Changing a minibinder against a DUF2490 domain-containing protein

The target is a DUF2490 domain-containing protein from Chitinophagaceae, with this sequence: MFPGINYKPDAKTAYWAQYGVSPPLHLQALYLQAYIKTGKHVILNPAYLYLNNKPPGQPRLQEHTLMNAVIVYFPVHRLVVDDRNMIWNRFRRYGKDLHFYRNRLRVSWPIPNRAVQLKPYLFDELTFSFTEGSFTRNRVAAGLVIKPARWFQLEVTWLREYNRYYNNVNLLFVMTTIELGENRHL

The starting design is: MDSLIEYLLDAAELAAENQAYDEDSDSIKLGLVLIAVEREDDDGSSSEFEVYFAPFVTVKFRS

This is the structural model for those sequences.
Amino acid sequence: MFPGINYKPDAKTAYWAQYGVSPPLHLQALYLQAYIKTGKHVILNPAYLYLNNKPPGQPRLQEHTLMNAVIVYFPVHRLVVDDRNMIWNRFRRYGKDLHFYRNRLRVSWPIPNRAVQLKPYLFDELTFSFTEGSFTRNRVAAGLVIKPARWFQLEVTWLREYNRYYNNVNLLFVMTTIELGENRHL
Amino acid sequence: MDSLIEYLLDAAELAAENQAYDEDSDSIKLGLVLIAVEREDDDGSSSEFEVYFAPFVTVKFRS
């Protein structure tokens, strides 16, 4: 069982909506997306993000963002390799529109384990700016998905970012998720 | 500030990919993201370290 890009073999489309708030940042975000299987190895991933926040002493900022991707994936022995090609369009209320191409190559190892689902992964991502006509960002990452129960998931991701305009950044994401309500899959 | 927002979106993107795995049932999920950020100066040493927490809610429904 593979978390992440894994569509079930008999399903063609999944829809997602995520809503996040950060009161200290006066921030709210709505993230809508679909995963559409269009072939044996190809998934279409249209996505839209709305973001709203109010920095102190500034007008309220708003952003409408498209994150439309094509994901090519295939198994190689016990590994899953995926290559995500994304057009990233940012439309900001008080700034120039920004347009990027992002390519992410990821290798995942869904470890067979009957007690605890584990999936380590590695990826590299390059970002090209159409506005500047150059590559502006590279990211390398290592992550681990841990699912000890159907209702609980932990994901830890370390990411190093090289950026043209500022010093390098190391990021650690620790993401926990608890499922609420009934699960019809049994 | 813009960088932090971008990192929050990165976390949401990663979380959504792993939740796309969930079954054919509709669900509501509650999540918490910790983001630790370490910025380097010109010589590769650590110049800034920040930690952020963000809750999120995800609604999934199947085709």

Every structure and outcome here reflects how a prediction model sees the interface, and none was measured in a laboratory.

The first trial makes E13D/A16T in the binder's helix, and predicted affinity rises. E13 forms salt bridges with the target's R84 and R102. The shorter aspartate keeps R84 and gives up R102, but settles against the target's Y31 and hydrogen bonds to it. A16 only grazes its neighbours, whereas threonine, with its methyl and hydroxyl, rests on the target's W16 and Q18 and hydrogen bonds to Q18. Elsewhere, the binder's Y7 gains a hydrogen bond to the target's E161. Either change could supply the benefit, and both go into the working design.

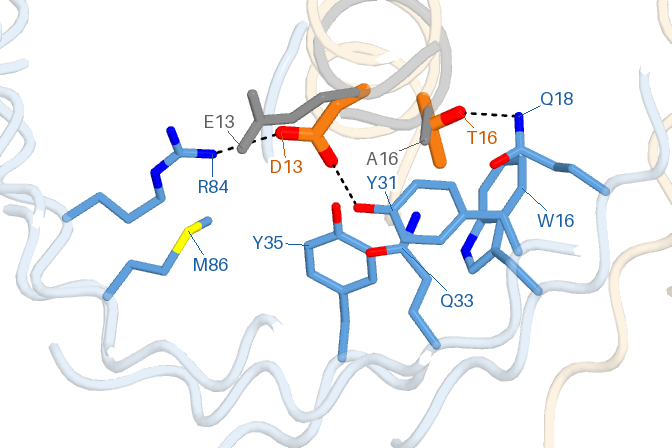
E13D/A16T, with old side chains in gray, new ones in orange and target residues in blue, including W16, Q18, Y31 and R84. Dashes in these pictures mark polar contacts in a single prediction; the description keeps to bonds found in a majority of the models.

With V59L, in the binder's second strand, the modelled interaction gets stronger. Valine and leucine make the same backbone hydrogen bonding with the target's A17, so the local contacts do not explain the gain. Farther off, the binder's Y7 now also lies against the target's E161. L59 is carried forward.

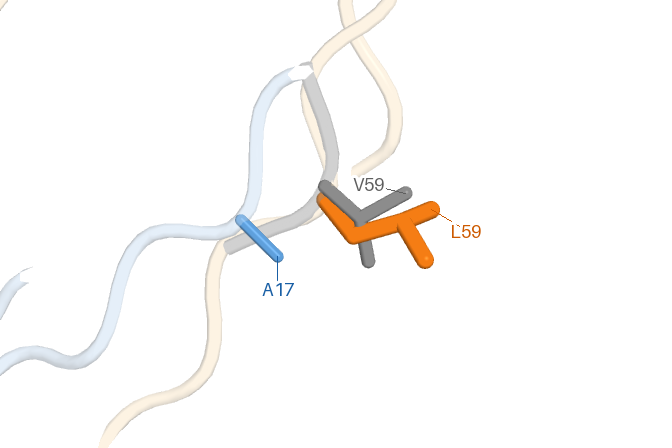
V59L beside the target's A17.

L14N/L34R, in the helix and first strand, is predicted to be very harmful. L14 sits against the target's F123 and T157, while asparagine makes only glancing contact nearby. Arginine at 34 preserves the backbone pairing with the target's V174 but loses the leucine's side-chain contact with it. Both changes put polar groups on largely nonpolar surface, a likely cost that cannot be divided between them. Both leucines stay.

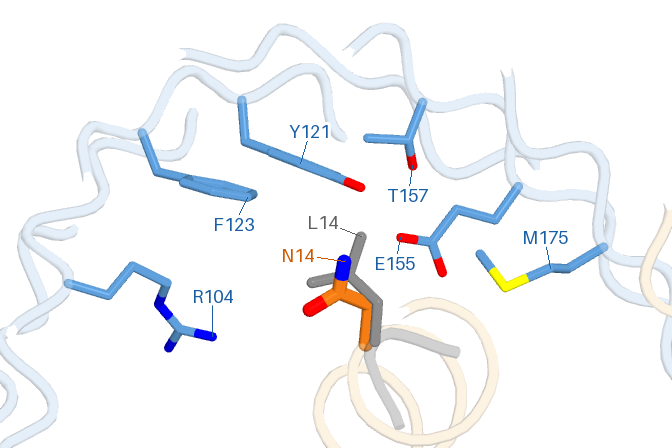
L14N among the target's R104, F123, E155 and T157.

Next comes A15Q in the helix, and predicted affinity falls. Glutamine keeps the alanine's contact with the target's M175 and adds hydrogen bonds to T177 and the backbone of T176. However, the binder's Y7 comes away from the target's E161, and D13 loses its hydrogen bond to the target's Y31. The longer side chain may disturb how the helix sits, at a price its new bonds do not repay.

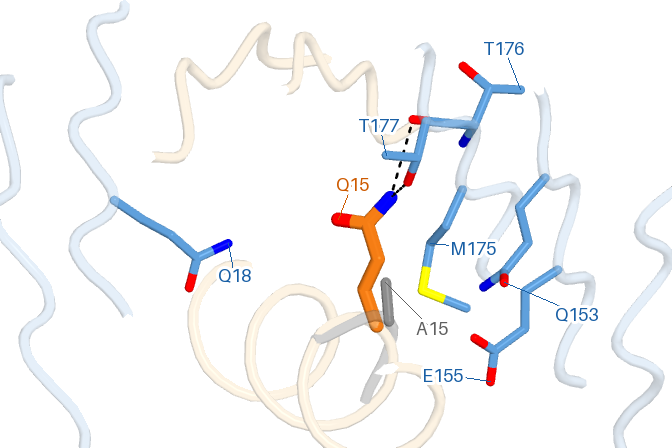
A15Q with the target's M175, T176 and T177.

D41H, in a binder loop, weakens the modelled interaction. Aspartate and histidine alike only brush the target's N167, so there is no clear local cause. The distant contact between the binder's Y7 and the target's E161 disappears here too, and D41 is retained.

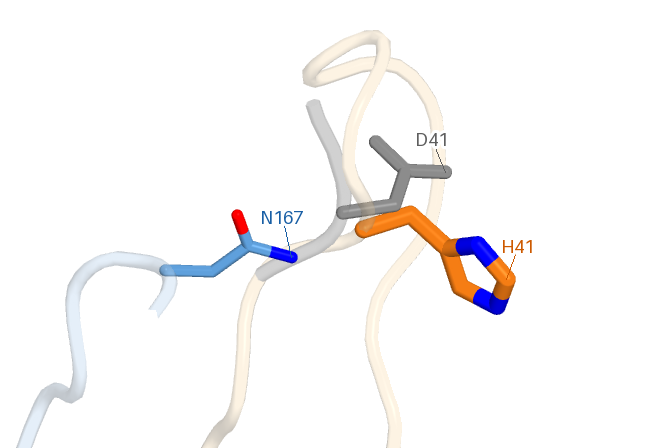
D41H near the target's N167.

The pair L30F/D42A is predicted to be harmful. In the first strand, L30 nestles against the target's I178 and L180. Phenylalanine keeps the backbone pairing and the L180 contact, but its flat ring no longer fits against I178. In the loop, alanine cannot make the hydrogen bond that D42 forms with the target's N167. Either loss could matter, and neither change is kept.

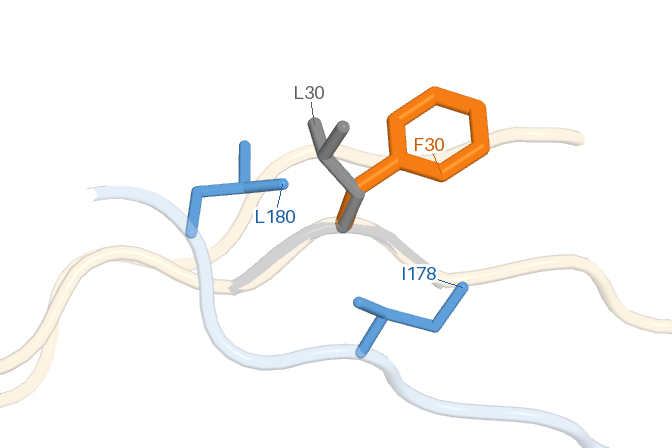
L30F against the target's I178 and L180.

Predicted affinity drops with N18L, near the end of the helix. The asparagine hydrogen bonds to the target's K119 and E155 and touches V145. Leucine instead leans on the target's R106 and Y121. Its side chain has nothing to offer the charged groups that asparagine engages, which suggests that polar bonding is worth more here than added hydrophobic surface.

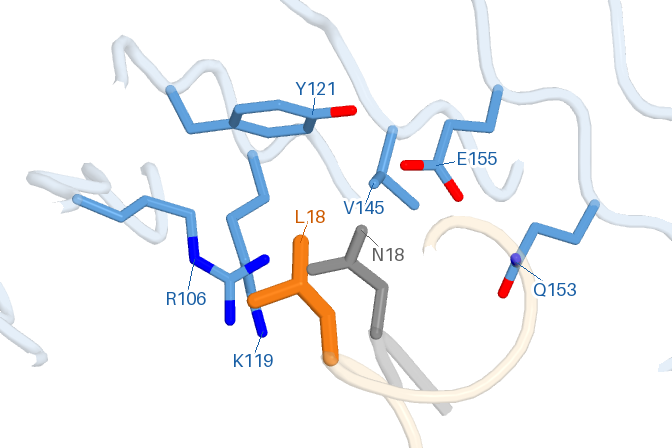
N18L among the target's R106, K119, Y121, V145 and E155.

E40D, at the end of the first strand, also makes the modelled interaction weaker. Aspartate retains the salt bridge to the target's R160 and the backbone bonds to N167 and N168, but drops the hydrogen bond to N170. Glutamate's extra methylene probably lets it serve R160 and N170 together, so E40 remains.

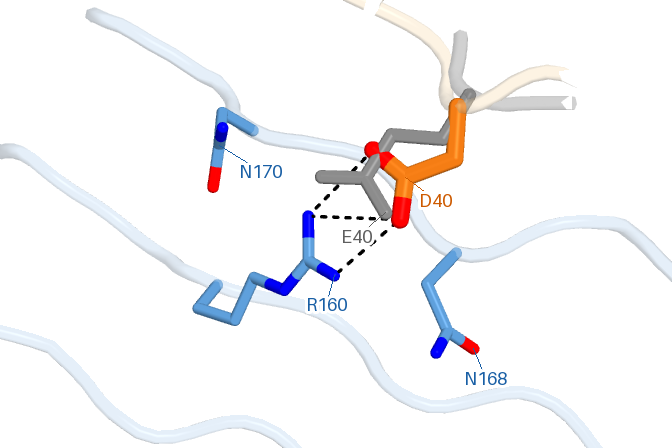
E40D with the target's R160, N168 and N170.

The same shortening in the helix, E17D, lowers predicted affinity. Both acids form salt bridges with the target's R104 and R106, and both lie near its like-charged D82. These unchanged partners give no direct explanation. The binder's I5 does lose the target's L27, and Y7 loses the target's E161, so perhaps the helix shifts to bring the shorter acid within reach of the arginines.

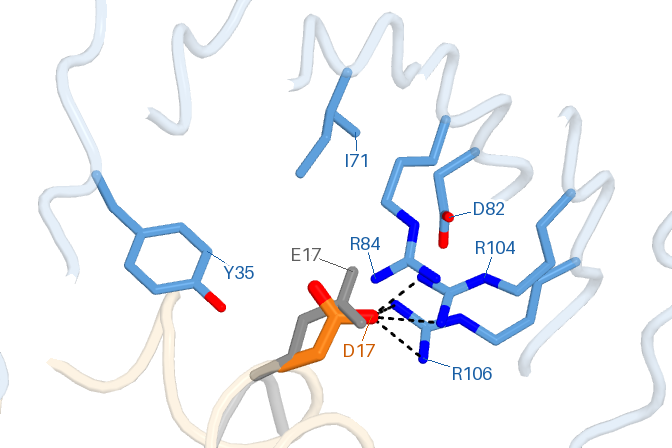
E17D facing the target's D82, R104 and R106.

For I35L/A54P, one change in each strand, the modelled interaction gets weaker. Leucine keeps the isoleucine's contact with the target's F173 and adds L171, while position 54 stays only loosely in touch with the target's S22. Those contacts do not account for the decline. Proline lacks a backbone NH and often distorts strands, and leucine favors strands less than isoleucine does, so either could be responsible. Both are set aside.

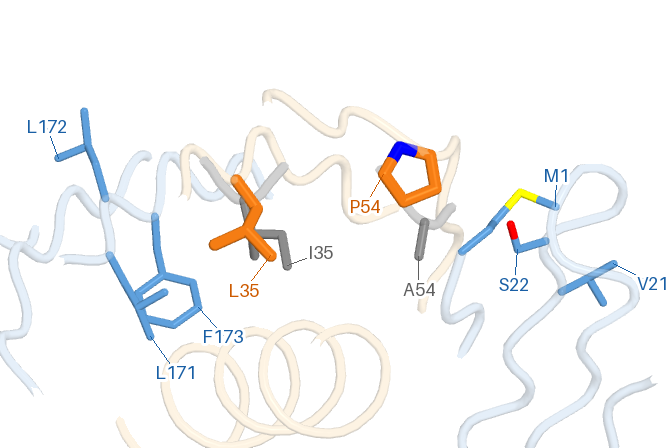
I35L/A54P with the target's S22, L171 and F173.

D10N/D22E is predicted to do harm. In the helix, D10 forms salt bridges with the target's R102 and R139. Neutral asparagine still touches the target's F173, but of the arginines it holds only R139, through a hydrogen bond. Loop position 22 hardly meets the target with either acid. The lost charge at 10 is the more plausible cause, although the trial does not isolate it.

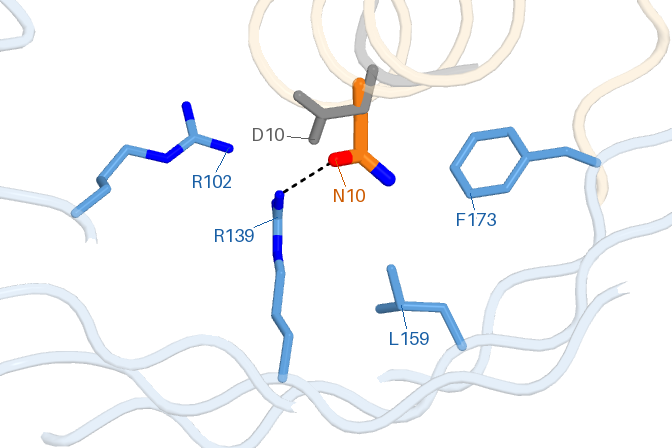
D10N with the target's R102, R139 and F173.

Predicted affinity falls with E38D in the first strand. Either acid pairs its backbone with the target's N170 and also bonds to it through the side chain, leaving no obvious local defect. Elsewhere, the binder's P55 loses its backbone bond to the target's V21, and Y7 parts from the target's E161. The working design keeps E38.

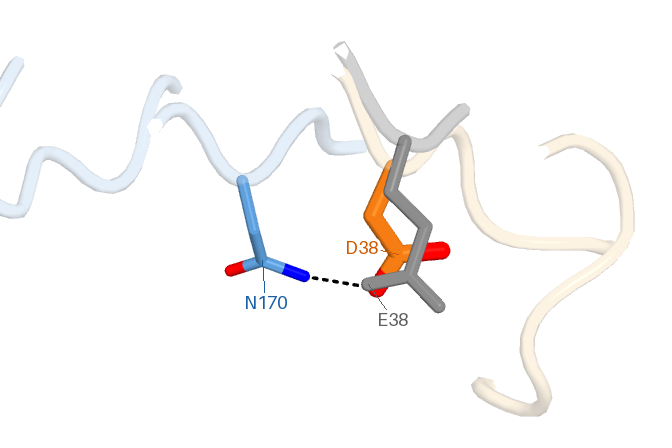
E38D beside the target's N170.

A11S, in the helix, gives a weaker modelled interaction. Both side chains sit against the target's F173 and M175, but serine brings a hydroxyl that finds no hydrogen bond on the target. An unpartnered polar group on this nonpolar patch is a likely penalty, and serine also favors helices less than alanine.

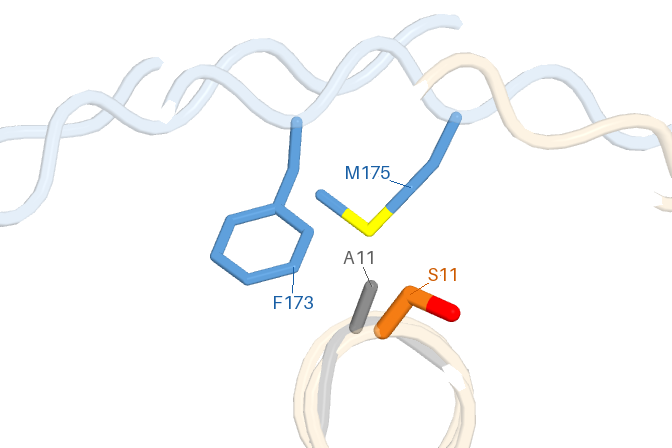
A11S against the target's F173 and M175.

E6D, early in the helix, is predicted to be harmless, leaving affinity about where it was. Glutamate lies along the target's W88 and forms salt bridges with R137 and R139. Aspartate gives these up and pairs with the target's R90. With several arginines around, an acid of either length apparently finds a partner. There is no gain, so E6 stays.

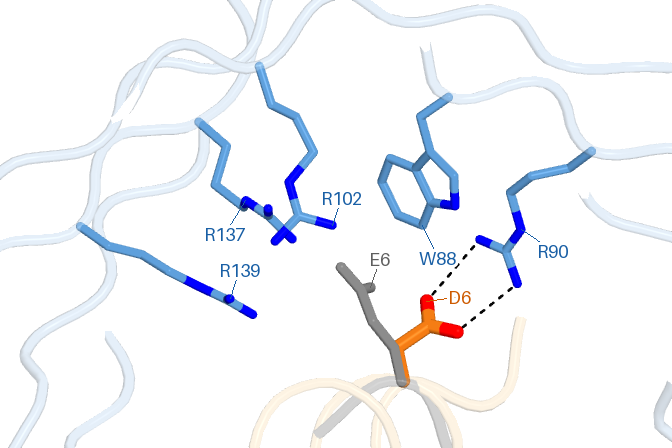
E6D among the target's W88, R90, R137 and R139.

With V57F in the second strand, predicted affinity declines. V57 pairs its backbone with the target's Y19, whereas phenylalanine keeps no consistent contact with the target. Since even the backbone bond goes, the bulky ring may be pushing this stretch of strand out of place.

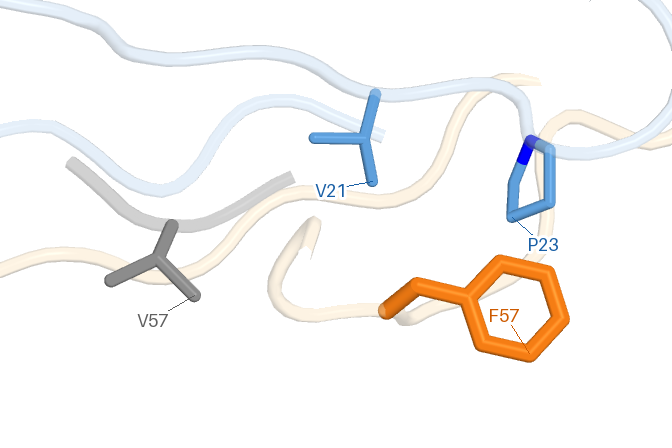
V57F, with the old binder laid onto the new pose and the target's V21 and P23 drawn.

E17W/E40G makes the modelled interaction much weaker. Tryptophan lies against the target's D82 and R106 but cannot replace the salt bridges to R104 and R106. Glycine at 40 keeps only the backbone bond to the target's N167, losing R160, N168 and N170. The shares of the damage are unknown, but the result agrees with the aspartate trials, in which each position does better as glutamate.

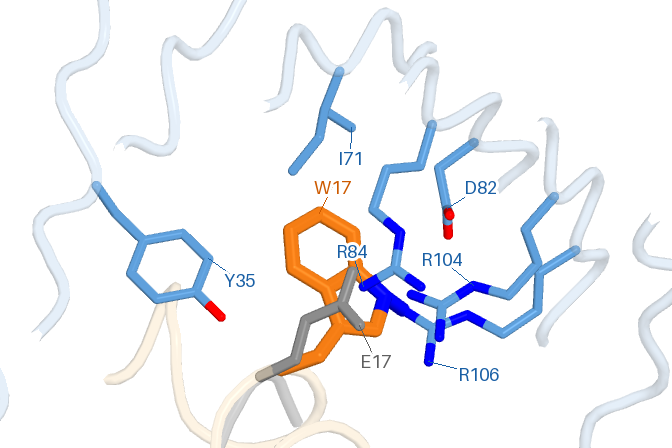
E17W facing the target's D82, R104 and R106.

P55L, in the second strand, is predicted to be helpful. Leucine keeps the backbone pairing with the target's V21, though it loses the proline's side-chain contact there. Nearby, the binder's Y52 comes to rest on the target's P24, and in the first strand I28 and V33 gain contact with the target's L180 and M175. Removing proline restores a backbone NH and may allow a more regular strand. L55 joins the working design.

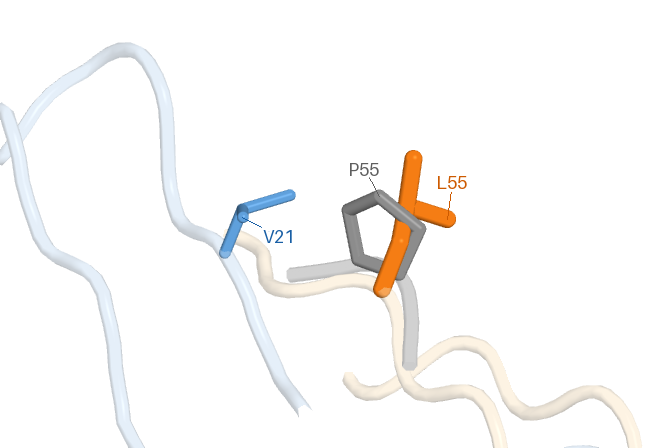
P55L beside the target's V21.

The best design overall carries E13D/A16T/P55L/V59L. Its predicted binding is much stronger than that of the starting design, and its interface is modelled with confidence. Its sequence is: MDSLIEYLLDAADLATENQAYDEDSDSIKLGLVLIAVEREDDDGSSSEFEVYFALFVTLKFRS

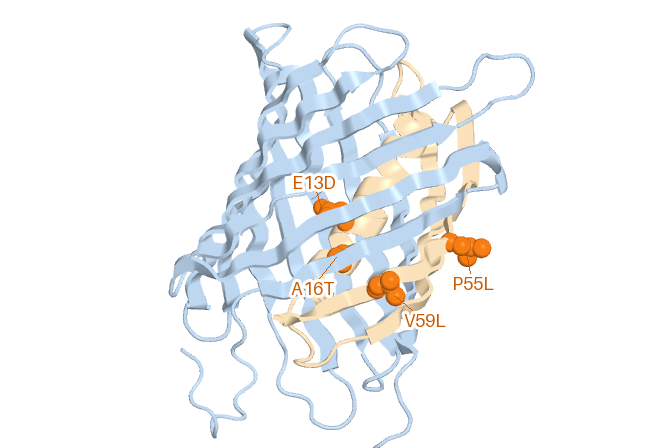
The whole final complex, with the target in pale blue, the binder in pale orange and the side chains that differ from the start as orange spheres.

For this target, the predictions favor a binder that pairs a strand with each of two target strands and lays a helix against the adjoining surface. Binder residues 28 to 40 run along the target from L180 to N168, and residues 55 to 63 from V21 to T13. The first strand does best with the aliphatic side chains L30, L34 and I35, though all were changed only in pairs, and with glutamates at 38 and 40 near the target's N170 and R160. The second favors leucine at 55 and 59 and valine at 57.

In the helix, the predictions favor small nonpolar residues at 11 and 15, over the target's F173 and M175, and probably leucine at 14 against its F123. Acids at binder positions 6, 10, 13 and 17 meet the target's arginines. Their length matters unevenly, since 17 prefers glutamate and 6 accepts either acid, while D13 is favored in combination with T16. Position 18 suits a polar amide that can bond to the target's K119 and E155. The binder's Y7 is also worth watching, as its contact with the target's E161 loosens in most variants with lower predicted affinity, though that may be a symptom rather than a cause.

The predictions argue against polar groups on the nonpolar patches, removing acids that face arginines, proline in the second strand, and extra bulk at 15 or 57. Even a shortened acid that keeps its partners, or a loop change with little target contact, can lower predicted affinity.